# Shaping a minibinder against ribonuclease P protein

The target was the ribonuclease P protein component from Actinomycetes, possibly a single domain of it: MLPRVHRMRDGEVFRQAIRRGGKGVQPDLVVHVGGPVEPADVTSVGFVVSKKVGPAHDRNLVKRRLRHLMRERIDAVPAGSRVVIRALPGSARRPAAQLAPQLDQALHTASSRVRR

The starting design was a minibinder of 93 residues: DDAKLKEIKKLRKELRELMKKARKLLRELKKAGGKSAKELRDEIDDIIDDAWDVADELIVIGGDEDDEDDDLFEEFMDVSDAYWDEAEDKEDQ

In silico complex, binder last:
């Protein structure tokens, strides 16, 4: 599970990641990455799973898969990054092994597009 | 623009109502077990997912410098986080 310290809880951070963050788009997910505000900030991650993804059970599986995958990828973004991961409708049909390369590519792309 | 402001007010009200509903069901979830807890988790999941969509829509409709809803977003994220903790506890049972 994703450690509590990495859970996004700041409304301004959430808004800024979506509005001004770098964006990486994949077939089954979108990642927004905002840069750190302070040098010693801890990376925070938020997950957005729309009802368009499917029934509640499918959405819960997607959330759990993405949380596990992102726990292993905290260091794939600069320390203090603000990450929002949005699941797209196709994600419900994807096991973690198929979501992993998409998440890797989306994190890379979004991080490379971060603006100050 | 009166239409834009009316839509923002509607979305704010919707987000607050979703959070109120989620808080109520979360209190029930803390007492529940078995099939009841699973049904409550499913219902709260639906509400939380709707709330994320409403919050996203509020961000999109606002201007670049519009920070009026940041406290509301933080309140929502606190509710979502409290649910996350409780849902994990129930899965271990």
């Amino acid at each position: 599970m994703l450690p509590r310290v990495h859970r996004m809880r700041d409304g301004e951070v959430f808004r800024q990641a979506i509005r001004r963050g770098g964006k990486g788009v994949q077939p089954d997910l979108v990642v927004h990455v905002g840069g750190p505000v302070e040098p010693a900030d801890v990376t925070s991650v938020g997950f957005v799973v729309s009802k368009k993804v499917g029934p509640a059970h499918d959405r819960n599986l997607v959330k759990r898969r993405l949380r596990h995958l992102m726990r292993e990828r905290i260091d794939a973004v600069p320390a203090g990054s603000r990450v929002v991961i949005r699941a797209l409708p196709g994600s419900a049909r994807r096991p973690a092994a198929q979501l992993a390369p998409q998440l890797d590519q989306a994190l890379h792309t979004a991080s490379s597009r971060v603006r100050r | 623009d009166d239409a834009k402001l009316k839509e923002i007010k509607k979305l704010r009200k919707e987000l607050r109502e979703l959070m109120k509903k989620a808080r109520k069901l979360l209190r029930e979830l803390k007492k529940a077990g078995g099939k009841s807890a699973k049904e409550l988790r499913d219902e709260i999941d639906d509400i939380i997912d709707d709330a994320w969509d409403v919050a996203d829509e509020l961000i999109v409709i606002g201007g670049d410098e519009d920070d009026e809803d940041d406290d509301l977003f933080e309140e929502f994220m606190d509710v979502s986080d409290a649910y996350w903790d409780e849902a994990e506890d129930k899965e271990d049972q």

The site on the target was rich in positive charge, with Arg7 and Arg9 in a loop and Arg15, Arg19, Arg59 and Lys63 in helices. Among them lay the nonpolar Phe14, Ile18 and Val48. The binder faced this surface with its largely acidic second and third helices. All structures and binding effects here were predicted rather than measured, and may be mistaken. Each variant was built from and compared with the current lead, the best design up to that point.

## The two contact helices

The first variant, D46K/D70E/M77A, was computed to be unfavorable and could not be placed reliably on the target. Binder Asp46 had formed a salt bridge with target Arg59, Asp70 had paired with target Arg15, and Met77 had covered the target from Met8 to Gly11, along with Phe14. Reversing a charge or removing that cover could each have hurt, but their effects were not separated.

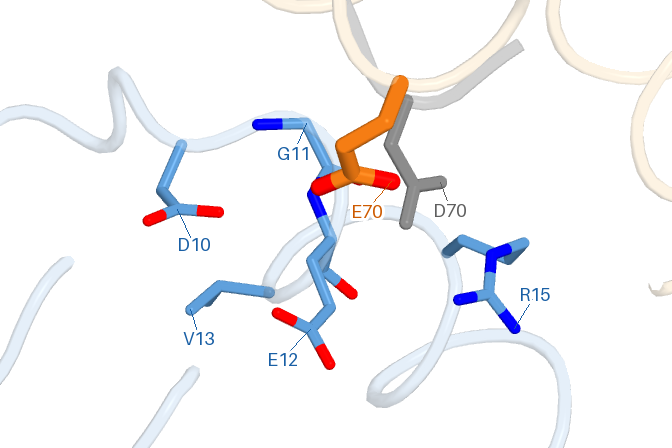
D70E laid onto the earlier pose near Gly11, Glu12 and Arg15, with the old side chain gray, the new one orange and target residues blue. Here and below, any dashes link polar atoms that lie close in one sampled model; the description keeps to bonds found in a majority of the models.

With A55K, the modelled interface deteriorated, and no dependable binding position emerged. Binder Ala55 had only grazed target Phe14. A long, charged lysine was probably a poor neighbor for that nonpolar ring.

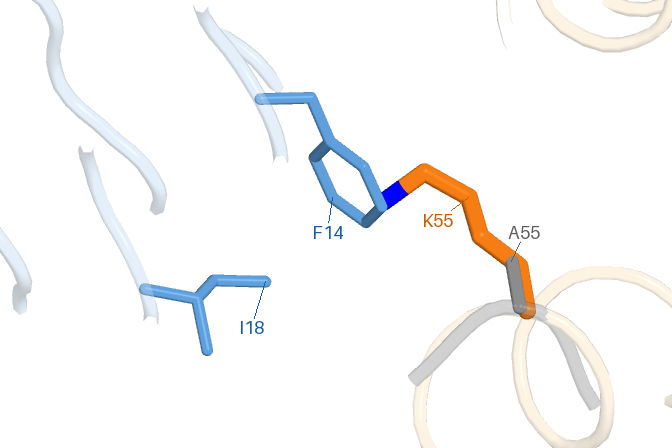
A55K overlaid on the earlier pose, beside target Phe14 and Ile18.

D85Y/E91Q was computed to be unfavorable, leaving the binder's placement uncertain. Binder Asp85 had formed salt bridges with target Arg4 and Arg7, and Glu91 with target Arg64. Both replacements were neutral, so lost charge pairing was a plausible cause.

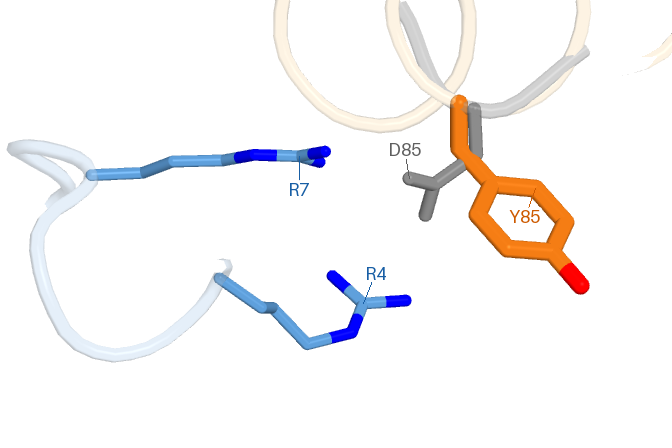
D85Y overlaid on the earlier pose, with target Arg4 and Arg7.

The modelled interface deteriorated under D64R/W84Y, again without a trustworthy arrangement of the chains. Binder Asp64 had paired with target Arg19, while Trp84 had rested against target Leu2, Arg7, Phe47 and Arg67. An arginine at 64 might have been repelled, though the smaller ring at 84 could also have mattered.

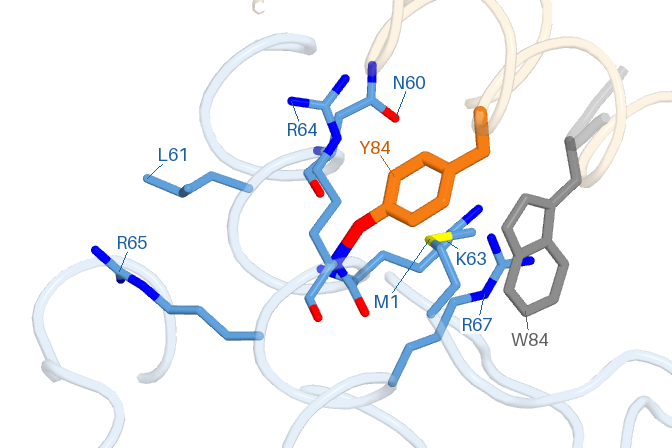
W84Y near target Met1, Lys63, Arg64 and Arg67.

D85E made essentially no computed difference and was not kept. The longer glutamate preserved the salt bridges to target Arg4 and Arg7, suggesting that these flexible partners accepted an acid of either length.

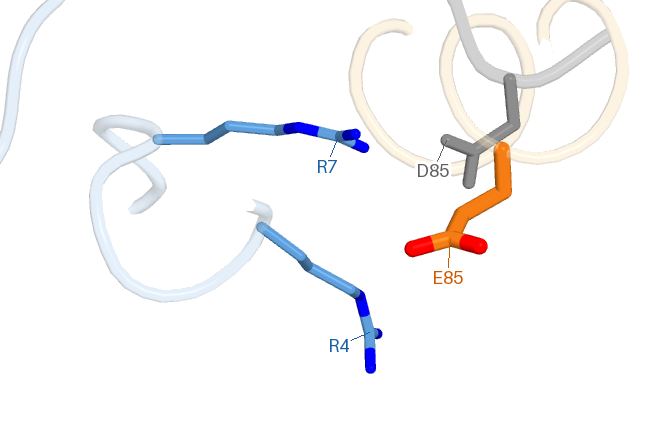
D85E with target Arg4 and Arg7.

## Around target Phe14 and Ile18

I59V improved the modelled interface and became the current lead. Like isoleucine, valine touched target Phe14, Arg15, Ile18 and Arg19, although it lost a backbone hydrogen bond to Arg19. Binder Ala55 and Phe73 now settled against target Phe14, so the smaller side chain may have let its neighbors draw closer.

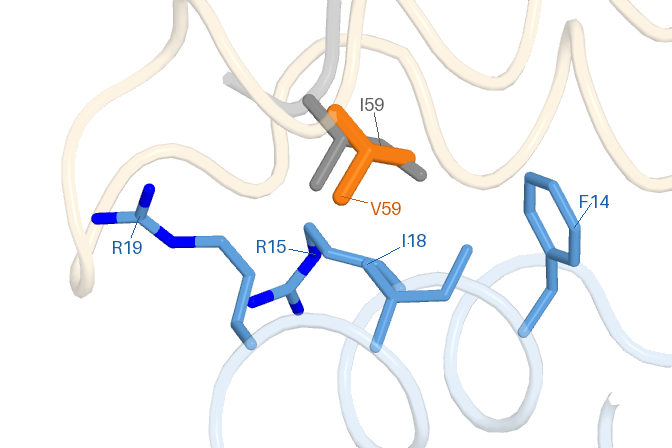
I59V among target Phe14, Arg15, Ile18 and Arg19.

F73Y was computed to be unfavorable, and its position on the target was unresolved. Binder Phe73 had lain against target Gly11 and Phe14. Tyrosine's extra hydroxyl perhaps lacked room or a hydrogen-bonding partner there.

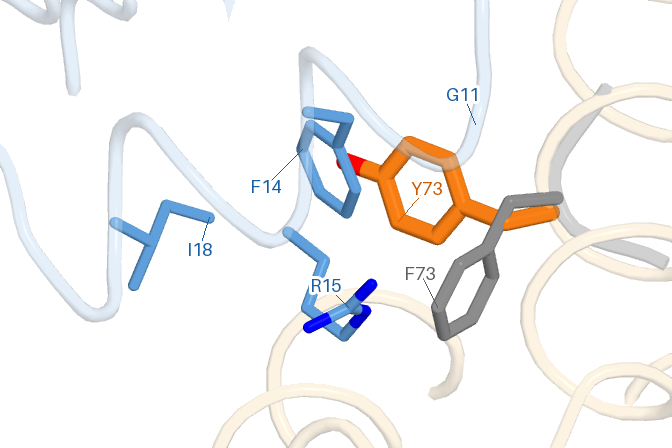
F73Y overlaid on the earlier pose, near target Gly11, Phe14, Arg15 and Ile18.

With D56Y, the modelled interface improved greatly, and this variant took over as the current lead. Binder Asp56 had offered just a salt bridge to target Arg86. Tyrosine lay against target Ile18, His32, Val48 and Arg86 and hydrogen-bonded to His32, while binder Asp53 and Glu57 took up the pairing with Arg86. The ring apparently covered nonpolar surface that a short acid had left unused.

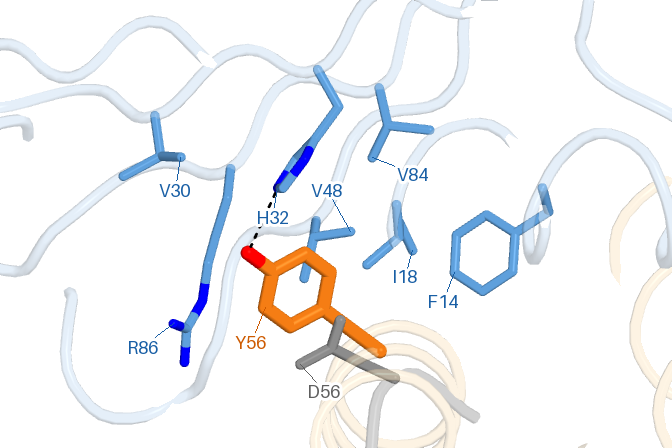
D56Y with target Ile18, His32, Val48 and Arg86.

V59L was computed to be unfavorable. Leucine kept valine's contacts with target Phe14, Arg15 and Ile18 and added Arg19, but binder Asp64 lost its hold on target Arg15. Since valine had also beaten isoleucine, this spot seemed to prefer the more compact side chain.

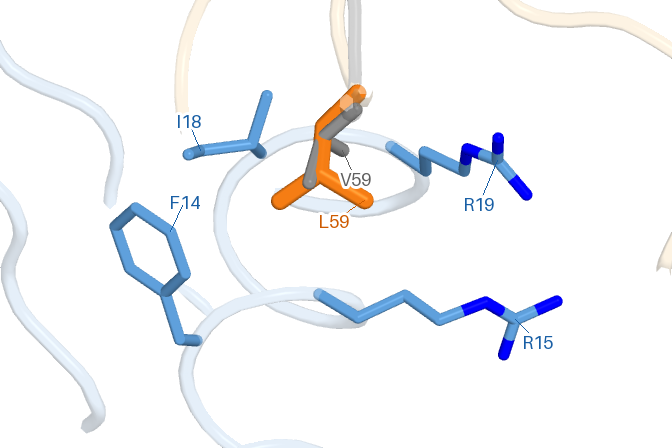
V59L among target Phe14, Arg15, Ile18 and Arg19.

## The target's strands and N-terminal loop

The modelled interface improved with W52A/E74Q/M77F, and all three mutations were carried forward. Binder Trp52 had touched target Phe14, Gly46 and Val48, whereas alanine reached only Val48. Glu74 had lacked a steady partner, but glutamine, whose amide can donate hydrogen bonds, engaged the target backbone at Arg9 and Gly11. Phe77 covered the same residues as methionine had, with a stiffer side chain. No single mutation could be given the credit.

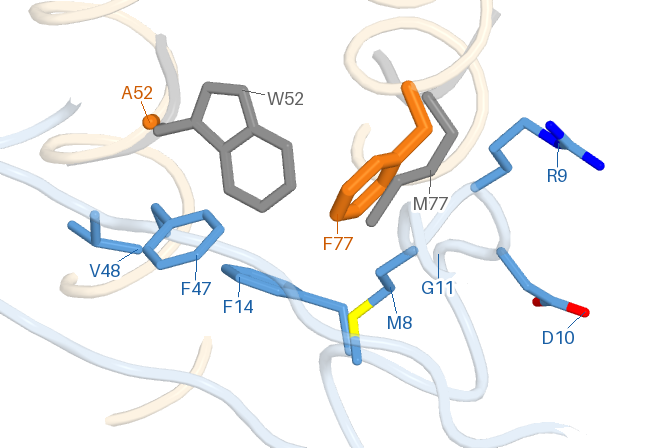
M77F and W52A with target Met8 through Gly11, Phe14 and Val48.

Y56N was computed to be unfavorable. Asparagine touched only target Val48, giving up tyrosine's contacts with Ile18, His32 and Arg86, and binder Asp53 and Glu57 lost their salt bridges to Arg86. A small polar side chain apparently could not span this patch.

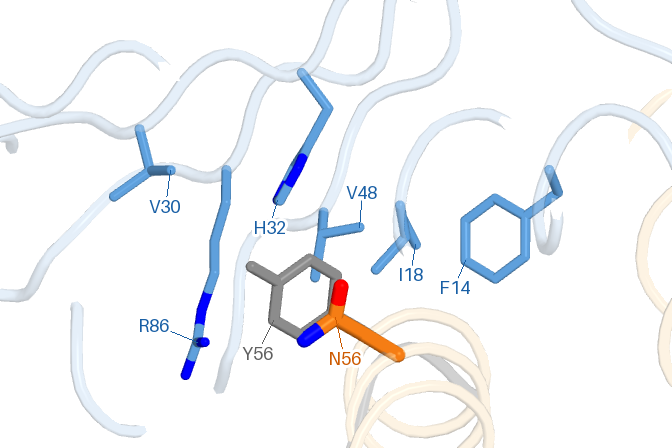
Y56N near target Ile18, His32, Val48 and Arg86.

## The basic edges of the site

D66S/W84Y was computed to be favorable and became the current lead. Binder Ser66 simply rested against target Arg15, surrendering aspartate's salt bridges to Arg15, Arg19 and Arg20. Trp84 had been touching target Met1 and Arg7; tyrosine lay against Arg7 and Arg67 and hydrogen-bonded to Lys63 and Arg67. Those bonds may have helped, although neither mutation was tested alone. The result also cast suspicion on D64R in the earlier pairing with W84Y, albeit in a different background.

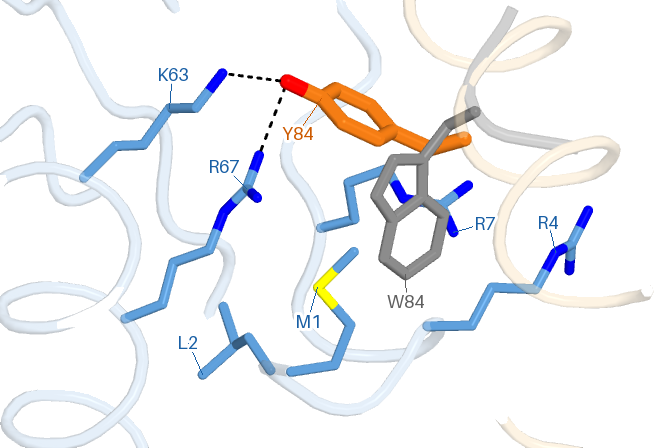
W84Y with target Met1, Arg7, Lys63 and Arg67.

D64E left the modelled interface about as good as before, and the current lead stayed. Aspartate's salt bridge to target Arg19 gave way to a glancing contact, hinting that this loop pairing contributed little.

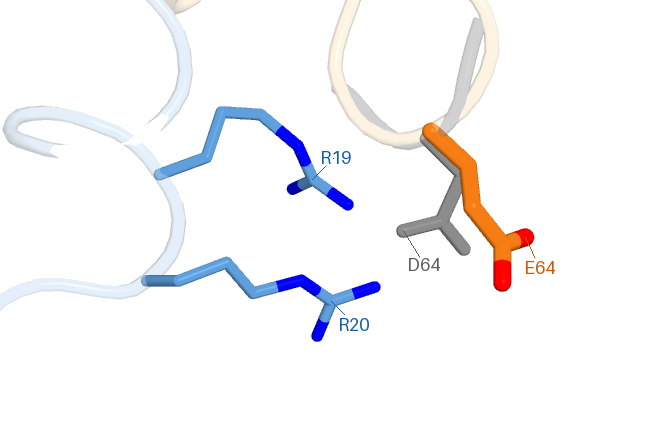
D64E beside target Arg19 and Arg20.

## The central patch and its polar neighbors

Under Y56Q/V60L/D92L, the modelled interface deteriorated sharply. Binder Gln56 touched only target Arg86, losing Ile18, His32 and Val48. Leu60 made firmer contact with target Ile18 than valine had, while position 92 had no lasting partner before or after. Given the Y56N result, removing tyrosine was the likeliest cause, though the other mutations may have contributed.

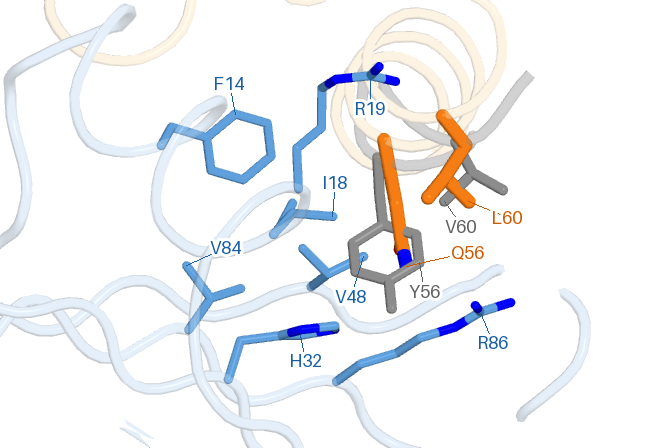
Y56Q and V60L near target Ile18, His32, Val48 and Arg86.

D64E/D81S was computed to be roughly neutral and was set aside. Binder Glu64 paired with target Arg20 in place of Arg19. Ser81 still touched target Arg9 but lacked aspartate's salt bridges to Arg7 and Arg9. Binder Asp85 picked up Arg9, which may have compensated.

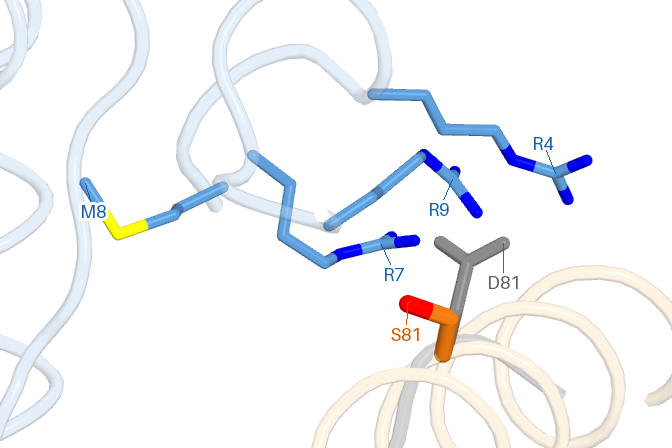
D81S near target Arg4, Arg7, Met8 and Arg9.

With D53E, the modelled interface deteriorated. Glutamate kept aspartate's contact with target Ser50, its hydrogen bond to the Lys51 backbone and its salt bridge to Arg86, so local contacts did not explain the outcome. Farther away, binder Gly63 lost target Arg19, and Ser66 and Asp67 lost target Arg15, perhaps because the longer side chain shifted the binder.

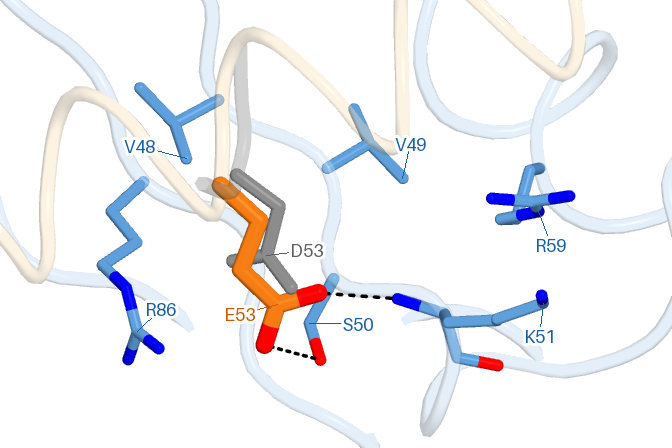
D53E with target Ser50, Lys51 and Arg86.

D45S was computed to be unfavorable. Serine still hydrogen-bonded to target Asn60, but aspartate's salt bridge to target Lys63 became a plain hydrogen bond. The negative charge probably mattered here.

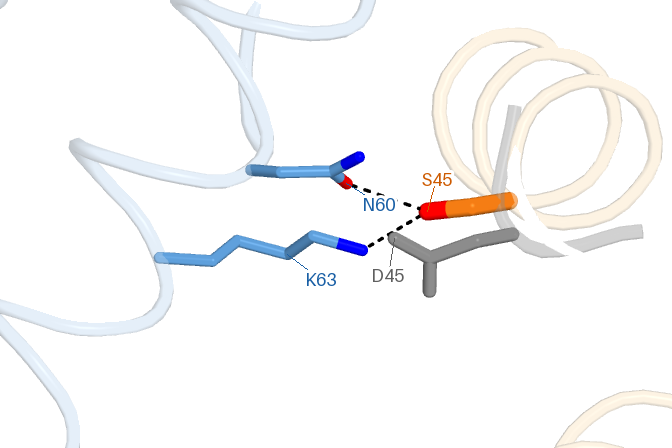
D45S with target Asn60 and Lys63.

A52L was computed to be strongly unfavorable. Leucine added target Phe14 to alanine's contact with Val48, yet binder Asp50 lost its salt bridge to target Arg59 and Tyr84 its hydrogen bond to target Lys63. The branched side chain may have wedged awkwardly between the rebuilt surfaces. Size alone was an incomplete explanation, since earlier leads had accommodated tryptophan here.

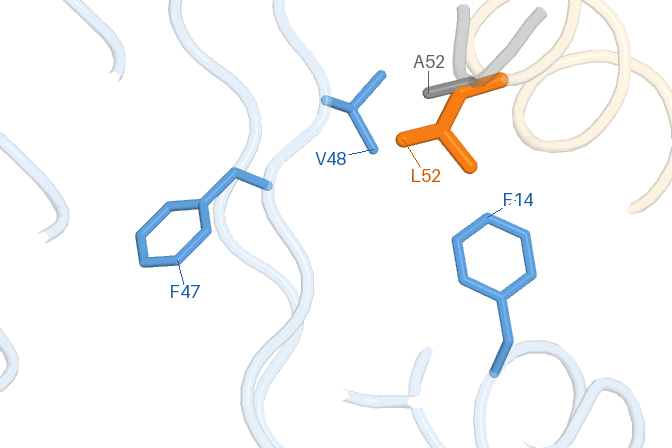
A52L near target Phe14, Phe47 and Val48.

## What the target wanted

The best design overall carried W52A/D56Y/I59V/D66S/E74Q/M77F/W84Y. Its modelled interface was confidently placed and greatly improved over the start.

Its sequence was: DDAKLKEIKKLRKELRELMKKARKLLRELKKAGGKSAKELRDEIDDIIDDAADVAYELVVIGGDESDEDDDLFQEFFDVSDAYYDEAEDKEDQ

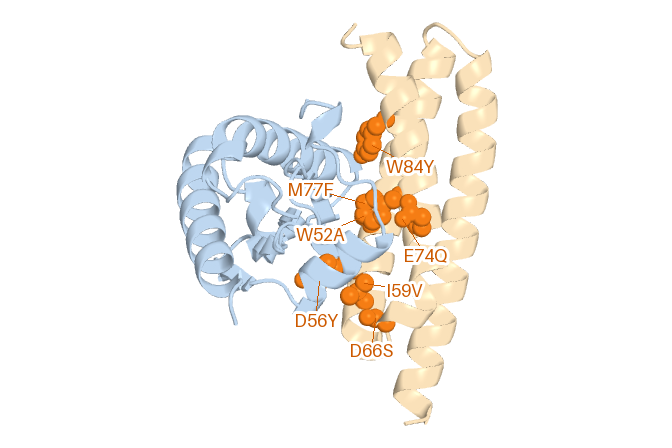
The final complex, with the target pale blue, the binder pale orange and side chains that differ from the start as orange spheres.

The predictions favored a closely fitted nonpolar center. The clearest preference was for tyrosine at binder position 56, spanning target Ile18, Val48 and Arg86 and hydrogen-bonding to His32. Around it they favored compact residues, Ala52, Ala55 and Val59, with phenylalanine at 73. Binder Gln74 and Phe77 along the target's N-terminal loop, Tyr84 reaching target Lys63 and Arg67, and Ser66 beside target Arg15 were favored too, though only in combinations.

Around that center, the predictions favored acids facing particular basic residues: binder Asp45 at target Lys63, the short Asp53 at target Arg86, and probably aspartate or glutamate at 85 for target Arg4 and Arg7. The salt bridges from binder positions 64, 66 and 81 appeared more dispensable.

The computed results argued against leucine at binder position 52 or 59, lysine at 55, a small polar residue at 56 and tyrosine at 73, and less directly against positive charge at 46 or 64. Against this target, adding a contact did not by itself improve predicted binding; the side chain also had to suit the space and its neighbors.